# A nanobody against a bacterial carrier domain

Target, a carrier domain-containing protein from Pseudomonadota (possibly a single domain of it): MNEREIRLILVDGLEAGAVHQVNDVSIRESFLAGTRDLTFAELEMDSLAKMELCIAIEVGTGVSLAPEELGRFAAIGEIVTMLRERLHA

Starting nanobody: QVQLQESGGGLVQAGGSLRLSCAVSGIAVSSATMYWYRQAPGKQRELVAIIFRSGNTSYADSAKGRFTISRDNTKNTVYLQMDNLKPEDTAVYYCNAVILPDEYWGQGTQVTVSS

Predicted starting complex, target first:
Amino acid sequence: MNEREIRLILVDGLEAGAVHQVNDVSIRESFLAGTRDLTFAELEMDSLAKMELCIAIEVGTGVSLAPEELGRFAAIGEIVTMLRERLHA
Amino acid sequence: QVQLQESGGGLVQAGGSLRLSCAVSGIAVSSATMYWYRQAPGKQRELVAIIFRSGNTSYADSAKGRFTISRDNTKNTVYLQMDNLKPEDTAVYYCNAVILPDEYWGQGTQVTVSS
């Protein structure tokens, strides 16, 4: 699974959780291209949004991640890195 | 087998209008996030418009107020209505469907806007 496929999974999960920032075309395009990251501080996700992201990750990649585990990341790009490492290991 | 087929491109004078269609088979368009991209000669492919599974839409700044993405679930088709076309809109336009975990692309349709 390549980086673009992972980033598509993550933006779809964020959109499913009503994380409004990923609806902006400029933000979505730059995140998908890898030229911008999305910090958890700027996203201000509630518990439902975190759960939706974890569901999208499991559905899209098979990697199981509990919403509580999101707290170890500062930004969505760190999840991209973790998933790339797990899916290539 | 999932297939996306764009149509409706062509040559149009500046200020004119075109409607692009993306006919989809193998998946329901309502189950995917649908995108329109474009790529002008010598430039990177750029995102133009999105229609989400919810039916909500988003547009690049270059498209706002001029382009409208829509879908018809009974025809399983996504549209891009392009009004007030400018020479800068000249590009190959691609539809793209994302339905987790998969991504699908059409072949593209050429839009040429003459001044």

The site was largely helical. On the target, hydrophobic Leu8 and Ile9 lay among charged Arg4, Glu5 and Asp12, facing the binder's CDR3. A second target patch, comprising Glu15, Asn23, Val25, Arg28 and Glu29, met CDR1, CDR2 and the framework.

All structures and outcomes here were computed, and none was measured in a laboratory. Residues are numbered sequentially along each chain, without an antibody numbering scheme.

## 1. P101K

Binder Pro101, in CDR3, only grazed target Gly60. Carrying P101K, the binder was predicted to bind better than the starting design, and the change was kept. Lys101 lay against target Met1, Glu5 and Ile9. Its long side chain probably covered surface beyond proline's reach while bringing positive charge near the glutamate.

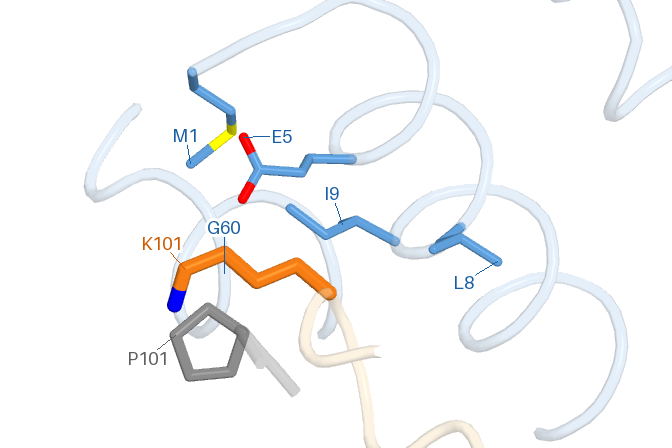
P101K beside target Met1, Glu5 and Ile9, with the old side chain gray, the new one orange and target residues blue. Only one of the repeated predictions is pictured each time, with dashes for its possible hydrogen bonds; some don't hold up in repeat predictions, and the text doesn't count them.

## 2. Y59G

Binder Tyr59, in CDR2, made marginal contact with target Val25. Y59G gave a worse predicted binder than the best design so far and was dropped. Gly59 still brushed Val25, so the contacts did not explain the loss; glycine may have loosened the local backbone.

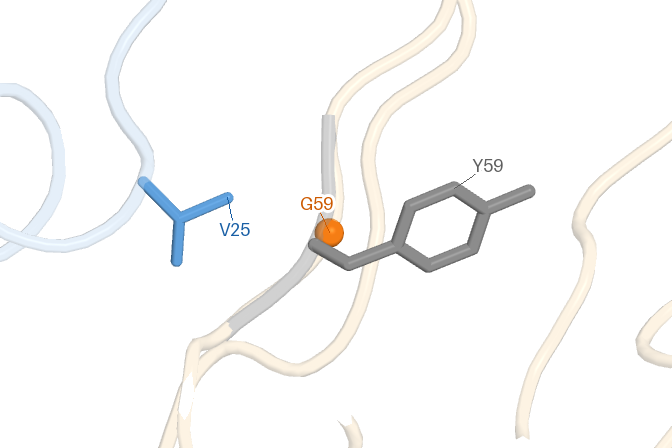
Y59G near target Val25.

## 3. S58D+V98W+L100R

Binder Ser58 hydrogen-bonded to the backbone of target Asn23. In CDR3, Val98 rested on target Leu8, and Leu100 on target Ile9, Asp12, Val59 and Gly60. With the best design so far as the baseline, these changes sharply lowered predicted affinity. The variant could not be placed reliably and was discarded. Added bulk and charge at these close contacts may have spoiled the fit.

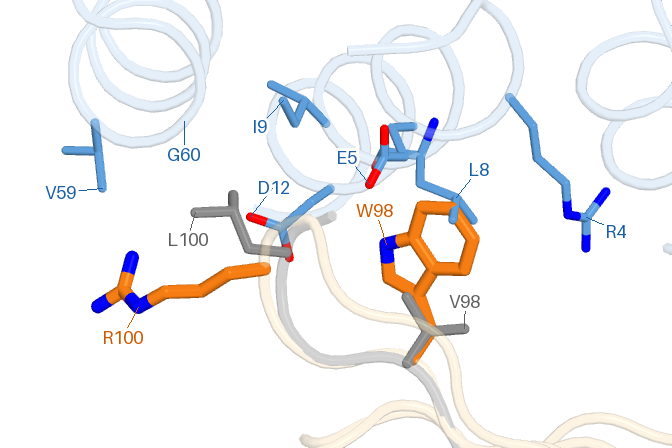
L100R and V98W overlaid on the earlier pose, with target Leu8, Ile9 and Asp12.

## 4. T33D+F52K+S58W

In CDR1, Thr33 lightly touched target Glu15 and Arg28. In CDR2, Phe52 lay against both and against target Asn23, the partner of binder Ser58. Carrying these changes, the binder was greatly impaired in modelled binding relative to the best design so far, which stood. No dependable pose emerged; losing the broad aromatic surface was one possible cause.

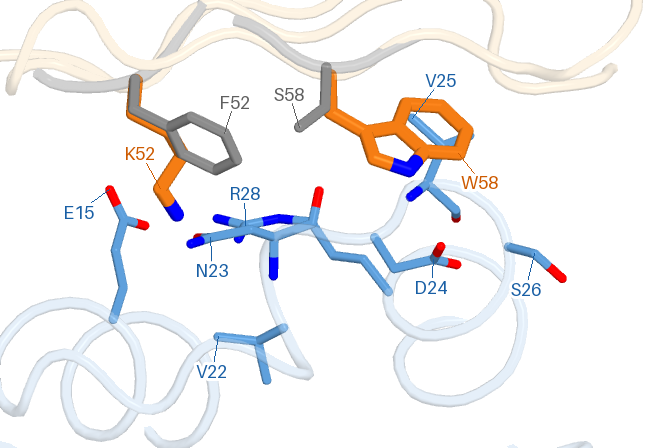
F52K and S58W overlaid on the earlier pose, with target Glu15, Asn23 and Arg28.

## 5. S58R+V98I+L100F

Binder Ser58 held the target's Asn23 backbone, while binder Val98 and Leu100 covered the patch around target Leu8 and Ile9. The result was a far worse predicted binder, and it was set aside. Its placement was uncertain. Both CDR3 changes preserved hydrophobicity, but their effects could not be separated from the arginine's.

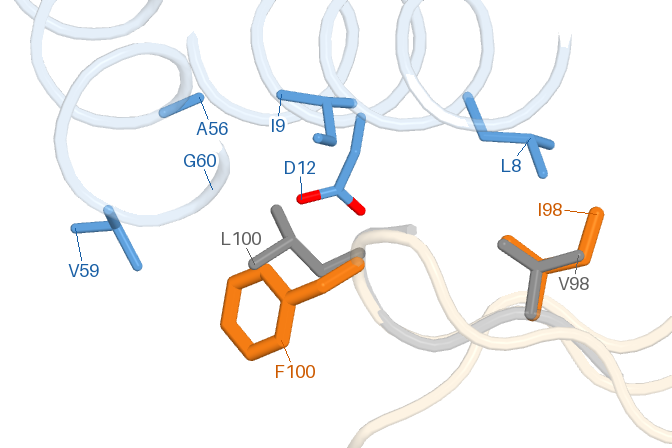
L100F and V98I with target Leu8, Ile9 and Val59.

## 6. L100K

Binder Leu100 sat against target Ile9, Asp12, Val59 and Gly60. Compared with the best design so far, L100K lowered expected affinity, so leucine stayed. Lys100 merely skimmed target Leu8, Ile9 and Asp12, forming no salt bridge. A long, charged side chain apparently suited this partly hydrophobic spot poorly, despite the nearby acid.

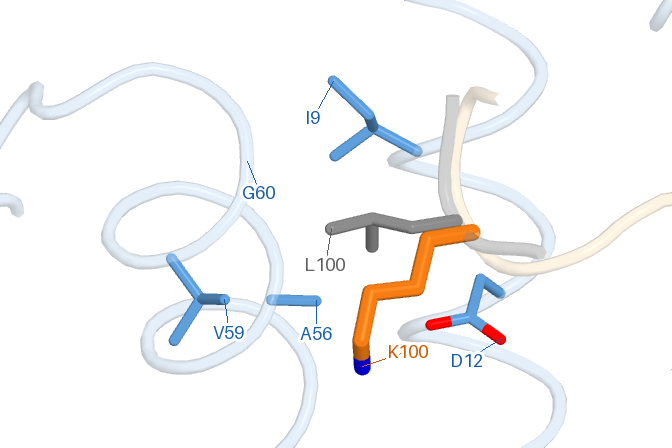
L100K with target Ile9, Asp12, Val59 and Gly60.

## 7. T33Y

Binder Thr33 just reached target Glu15 and Arg28. With T33Y, the binder was predicted to bind far more weakly than the best design so far, and threonine was retained. There was no reliable pose to inspect, but the ring may have been too large for the space beside these residues.

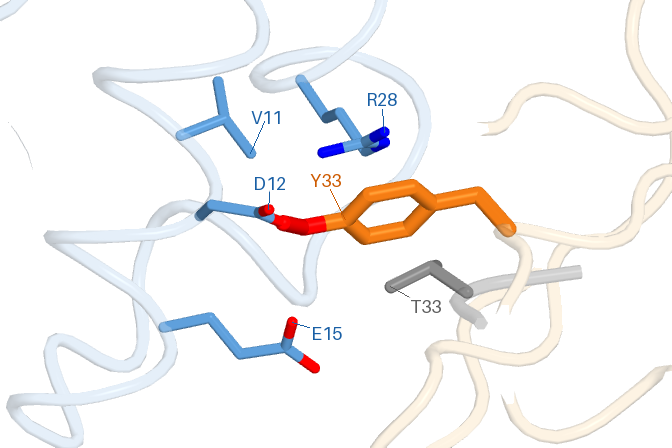
T33Y with target Val11, Asp12, Glu15 and Arg28.

## 8. Y35F+Y59F+E103D

Binder Tyr35 lay against target Arg28 and hydrogen-bonded to it, and binder Tyr59 grazed target Val25. CDR3's Glu103 formed a salt bridge with target Arg4 and touched target Leu8. This combination made a much poorer predicted binder and was dropped. No pose was trustworthy. Though conservative, the changes removed two hydroxyls and shortened an acid, possibly weakening the hold on both target arginines.

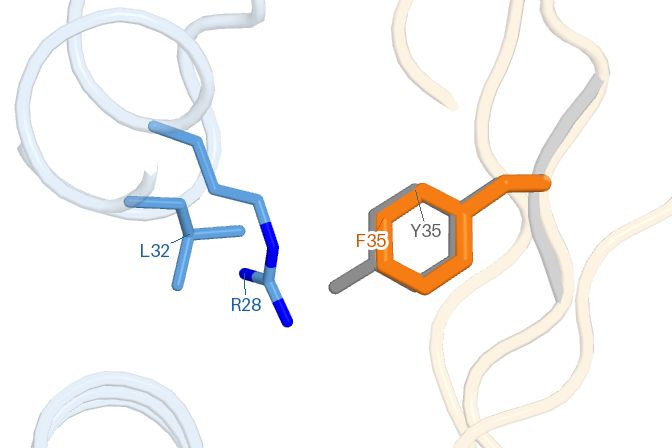
Y35F overlaid on the earlier pose, with target Arg28 and Leu32.

## 9. T33L+F52Y+V98F

Binder Thr33 and Phe52 bordered target Glu15 and Arg28, and binder Val98 met target Leu8. Against the best design so far, the changes cut computed affinity steeply and were not kept. The binding geometry was unresolved. All three side chains grew, so crowding was plausible.

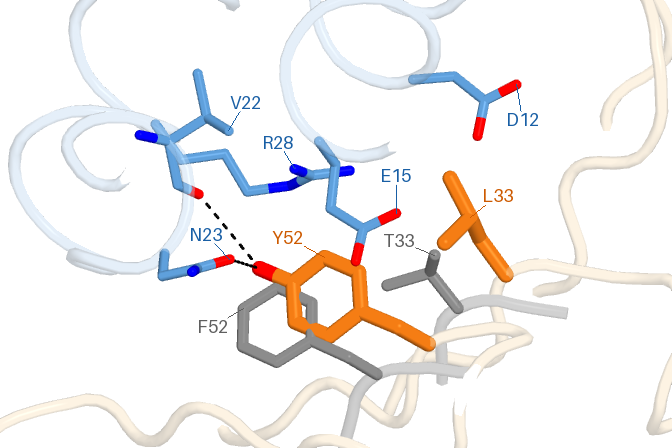
F52Y and T33L with target Glu15, Asn23 and Arg28.

## 10. Y35G+I50L+L100H

Binder Tyr35 engaged target Arg28, CDR2's Ile50 covered target Val25, and binder Leu100 lay by target Ile9 and Asp12. Carrying these changes, the binder fell far below the best design so far in predicted binding and was discarded. It had no credible pose. Removing the tyrosine ring may have left a gap, although that change was not tested alone.

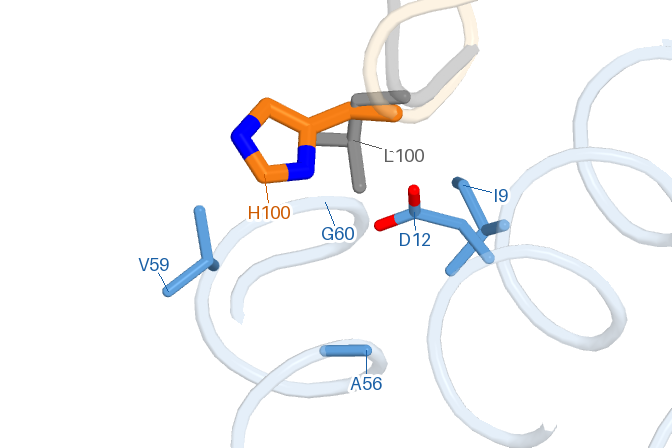
L100H with target Ile9, Asp12 and Val59.

## 11. T33V+F52W+Y59Q

Binder Phe52 pressed against target Glu15, Asn23 and Arg28, whereas binder Thr33 and Tyr59 made only glancing contacts. The prediction was a far worse binder, and none of the changes was retained. Without a reliable pose, the cause remained open; the larger ring and the loss of threonine's hydroxyl were both candidates.

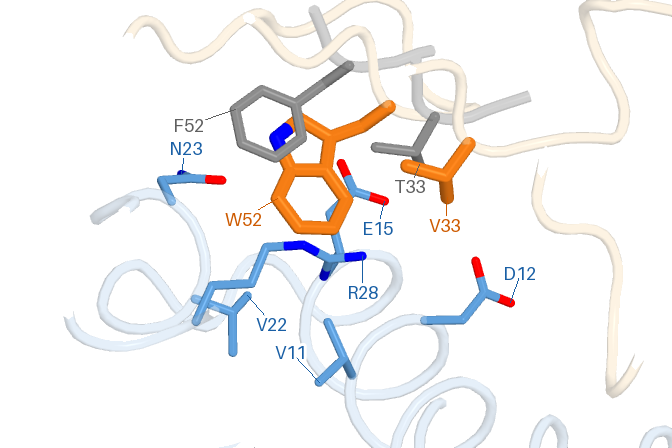
F52W and T33V with target Glu15, Asn23 and Arg28.

## 12. T33M+Y35R+K101H

Binder Thr33 and Tyr35 adjoined target Arg28, and binder Lys101 lay along target Met1, Glu5 and Ile9. Relative to the best design so far, these changes greatly reduced expected affinity and were dropped. The variant could not be positioned with confidence. Repulsion between binder Arg35 and target Arg28 may have contributed, as may the loss of the lysine.

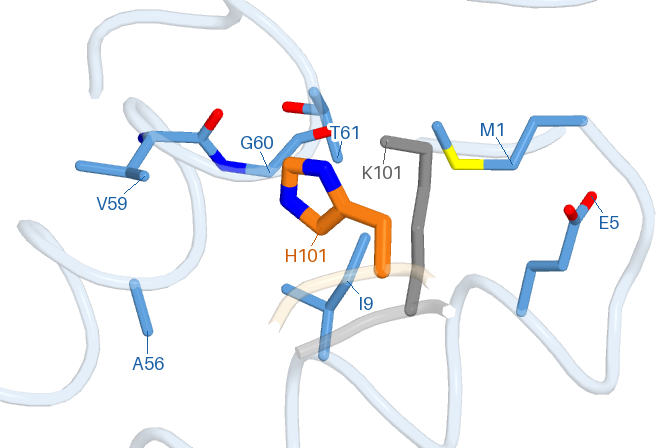
K101H overlaid on the earlier pose, with target Met1, Glu5 and Ile9.

## 13. N56G+V98A+I99R

Binder Asn56, in CDR2, and Ile99, in CDR3, had no consistent target contact, while binder Val98 rested on target Leu8. Carrying all three changes, the binder improved in predicted binding and became the best design so far.

Gly56 and Arg99 likewise found no steady partner, and Ala98 only brushed target Leu8. Elsewhere, binder Arg53 gained a backbone hydrogen bond with target Glu15, and binder Lys101 lost contact with target Met1. The loops may have settled differently, but no single change could be credited.

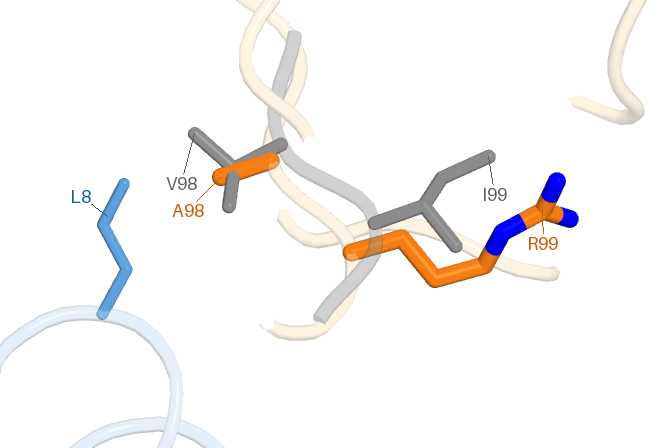
V98A and I99R with target Leu8.

## 14. S58R

Binder Ser58 made its hydrogen bond to the target's Asn23 backbone. S58R alone gave a far worse predicted binder than the new best design, so serine stayed. No reliable pose was found. A short hydroxyl side chain probably fitted this close approach where arginine could not, which might also account for variant 5.

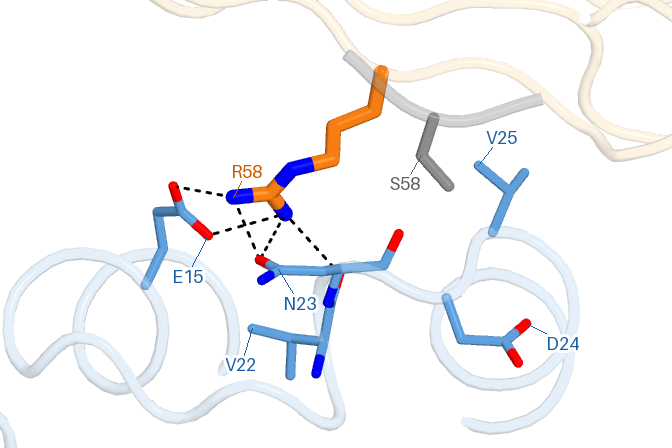
S58R with target Asn23, Asp24 and Val25.

## 15. L100N

In the best design so far, binder Leu100 rested on target Asp12. With that design as the baseline, L100N left predicted affinity about level and was not adopted. Asn100 hydrogen-bonded to the backbone of target Ala56 and Gly60, while binder Lys101 lost its contact with target Glu5. The new bonds may have offset the lost packing.

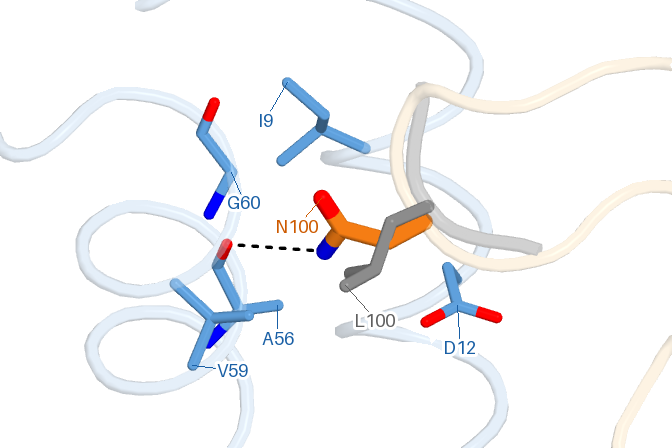
L100N with target Asp12, Ala56 and Gly60.

## 16. I50D+F52T+S58T

Binder Ile50 covered target Val25, binder Phe52 spanned target Glu15, Asn23 and Arg28, and binder Ser58 bonded to the Asn23 backbone. With these changes, modelled binding was severely impaired relative to the best design so far, and the variant was set aside. Its pose was uncertain. Placing an acid against valine while removing an aromatic ring probably undermined CDR2's packing.

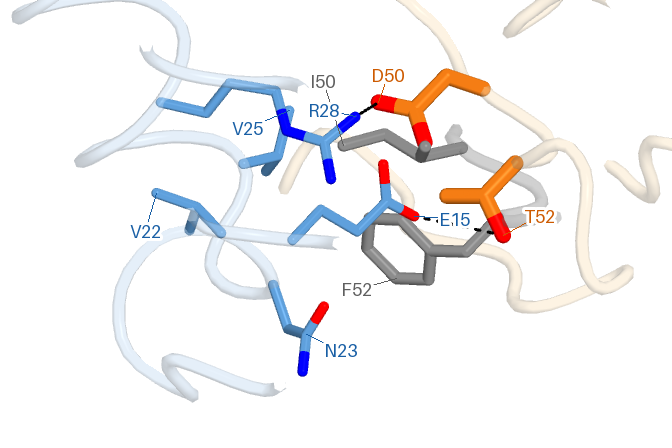
F52T and I50D with target Asn23, Val25 and Arg28.

## 17. Y35W+R53L+E103W

Binder Tyr35 hydrogen-bonded to target Arg28, and binder Arg53 and Glu103 formed salt bridges with target Asp12 and Arg4, respectively. Together the changes gave a far worse predicted binder and were not kept. The nanobody adopted a different pose, with Trp35 on target Ile55, Trp103 on target Val59, and Leu53 touching target Glu58 and making a backbone hydrogen bond to it. Losing both salt bridges may have released the original orientation.

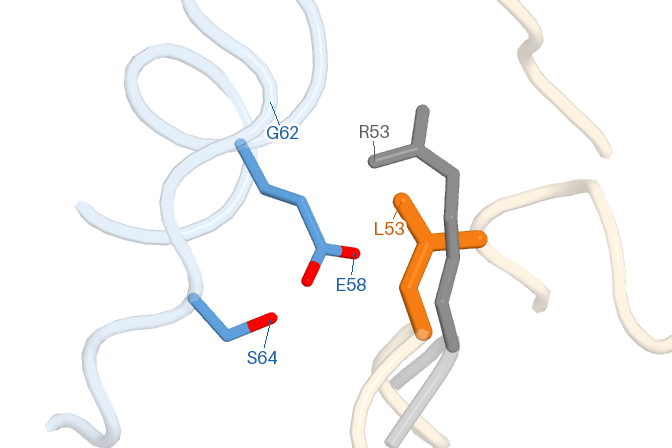
R53L with target Glu58, Gly62 and Ser64, the earlier binder overlaid on the variant's pose.

## What the target asks of a binder

The best design overall was variant 13, carrying N56G+V98A+I99R+P101K. It was predicted to bind far better than the start, and its interface was modelled with confidence.

Final sequence: QVQLQESGGGLVQAGGSLRLSCAVSGIAVSSATMYWYRQAPGKQRELVAIIFRSGGTSYADSAKGRFTISRDNTKNTVYLQMDNLKPEDTAVYYCNAARLKDEYWGQGTQVTVSS

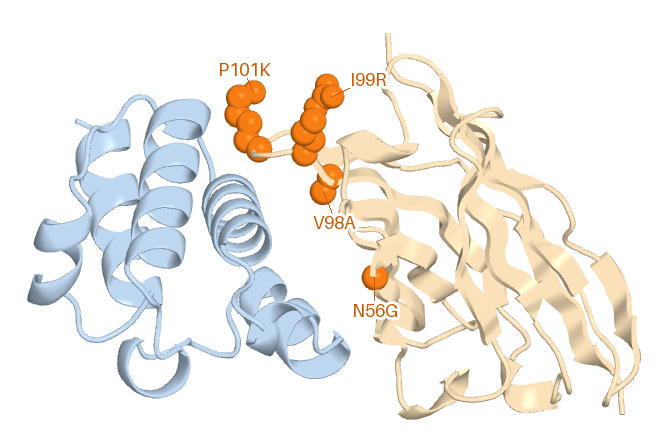
The final complex, with the target pale blue, the binder pale orange and side chains that differ from the start as orange spheres.

Along the target's first helix, the predictions favor complementary charges on long side chains: binder Glu103 against target Arg4 and Leu8, binder Arg53 against target Asp12, and binder Lys101 against target Glu5 and Ile9. Of these, only the lysine's benefit was isolated. At binder position 100 they favor uncharged leucine or asparagine, and they support Gly56, Ala98 and Arg99 only as a set.

At the second patch, they favor small hydroxyl side chains at binder Thr33 and Ser58, which in the final model hydrogen-bonded to target Glu15 and the Asn23 backbone. They also favor keeping the binder's aromatic Tyr35 and Phe52 against target Arg28, and its aliphatic Leu47 and Ile50 over target Val25. That advice rests on contacts and combined changes, and Leu47 was never varied.

In the binder, the predictions argue against tyrosine at 33, arginine at 58, glycine at 59 and lysine at 100. They also discourage replacing several contact residues at once, even with similar side chains.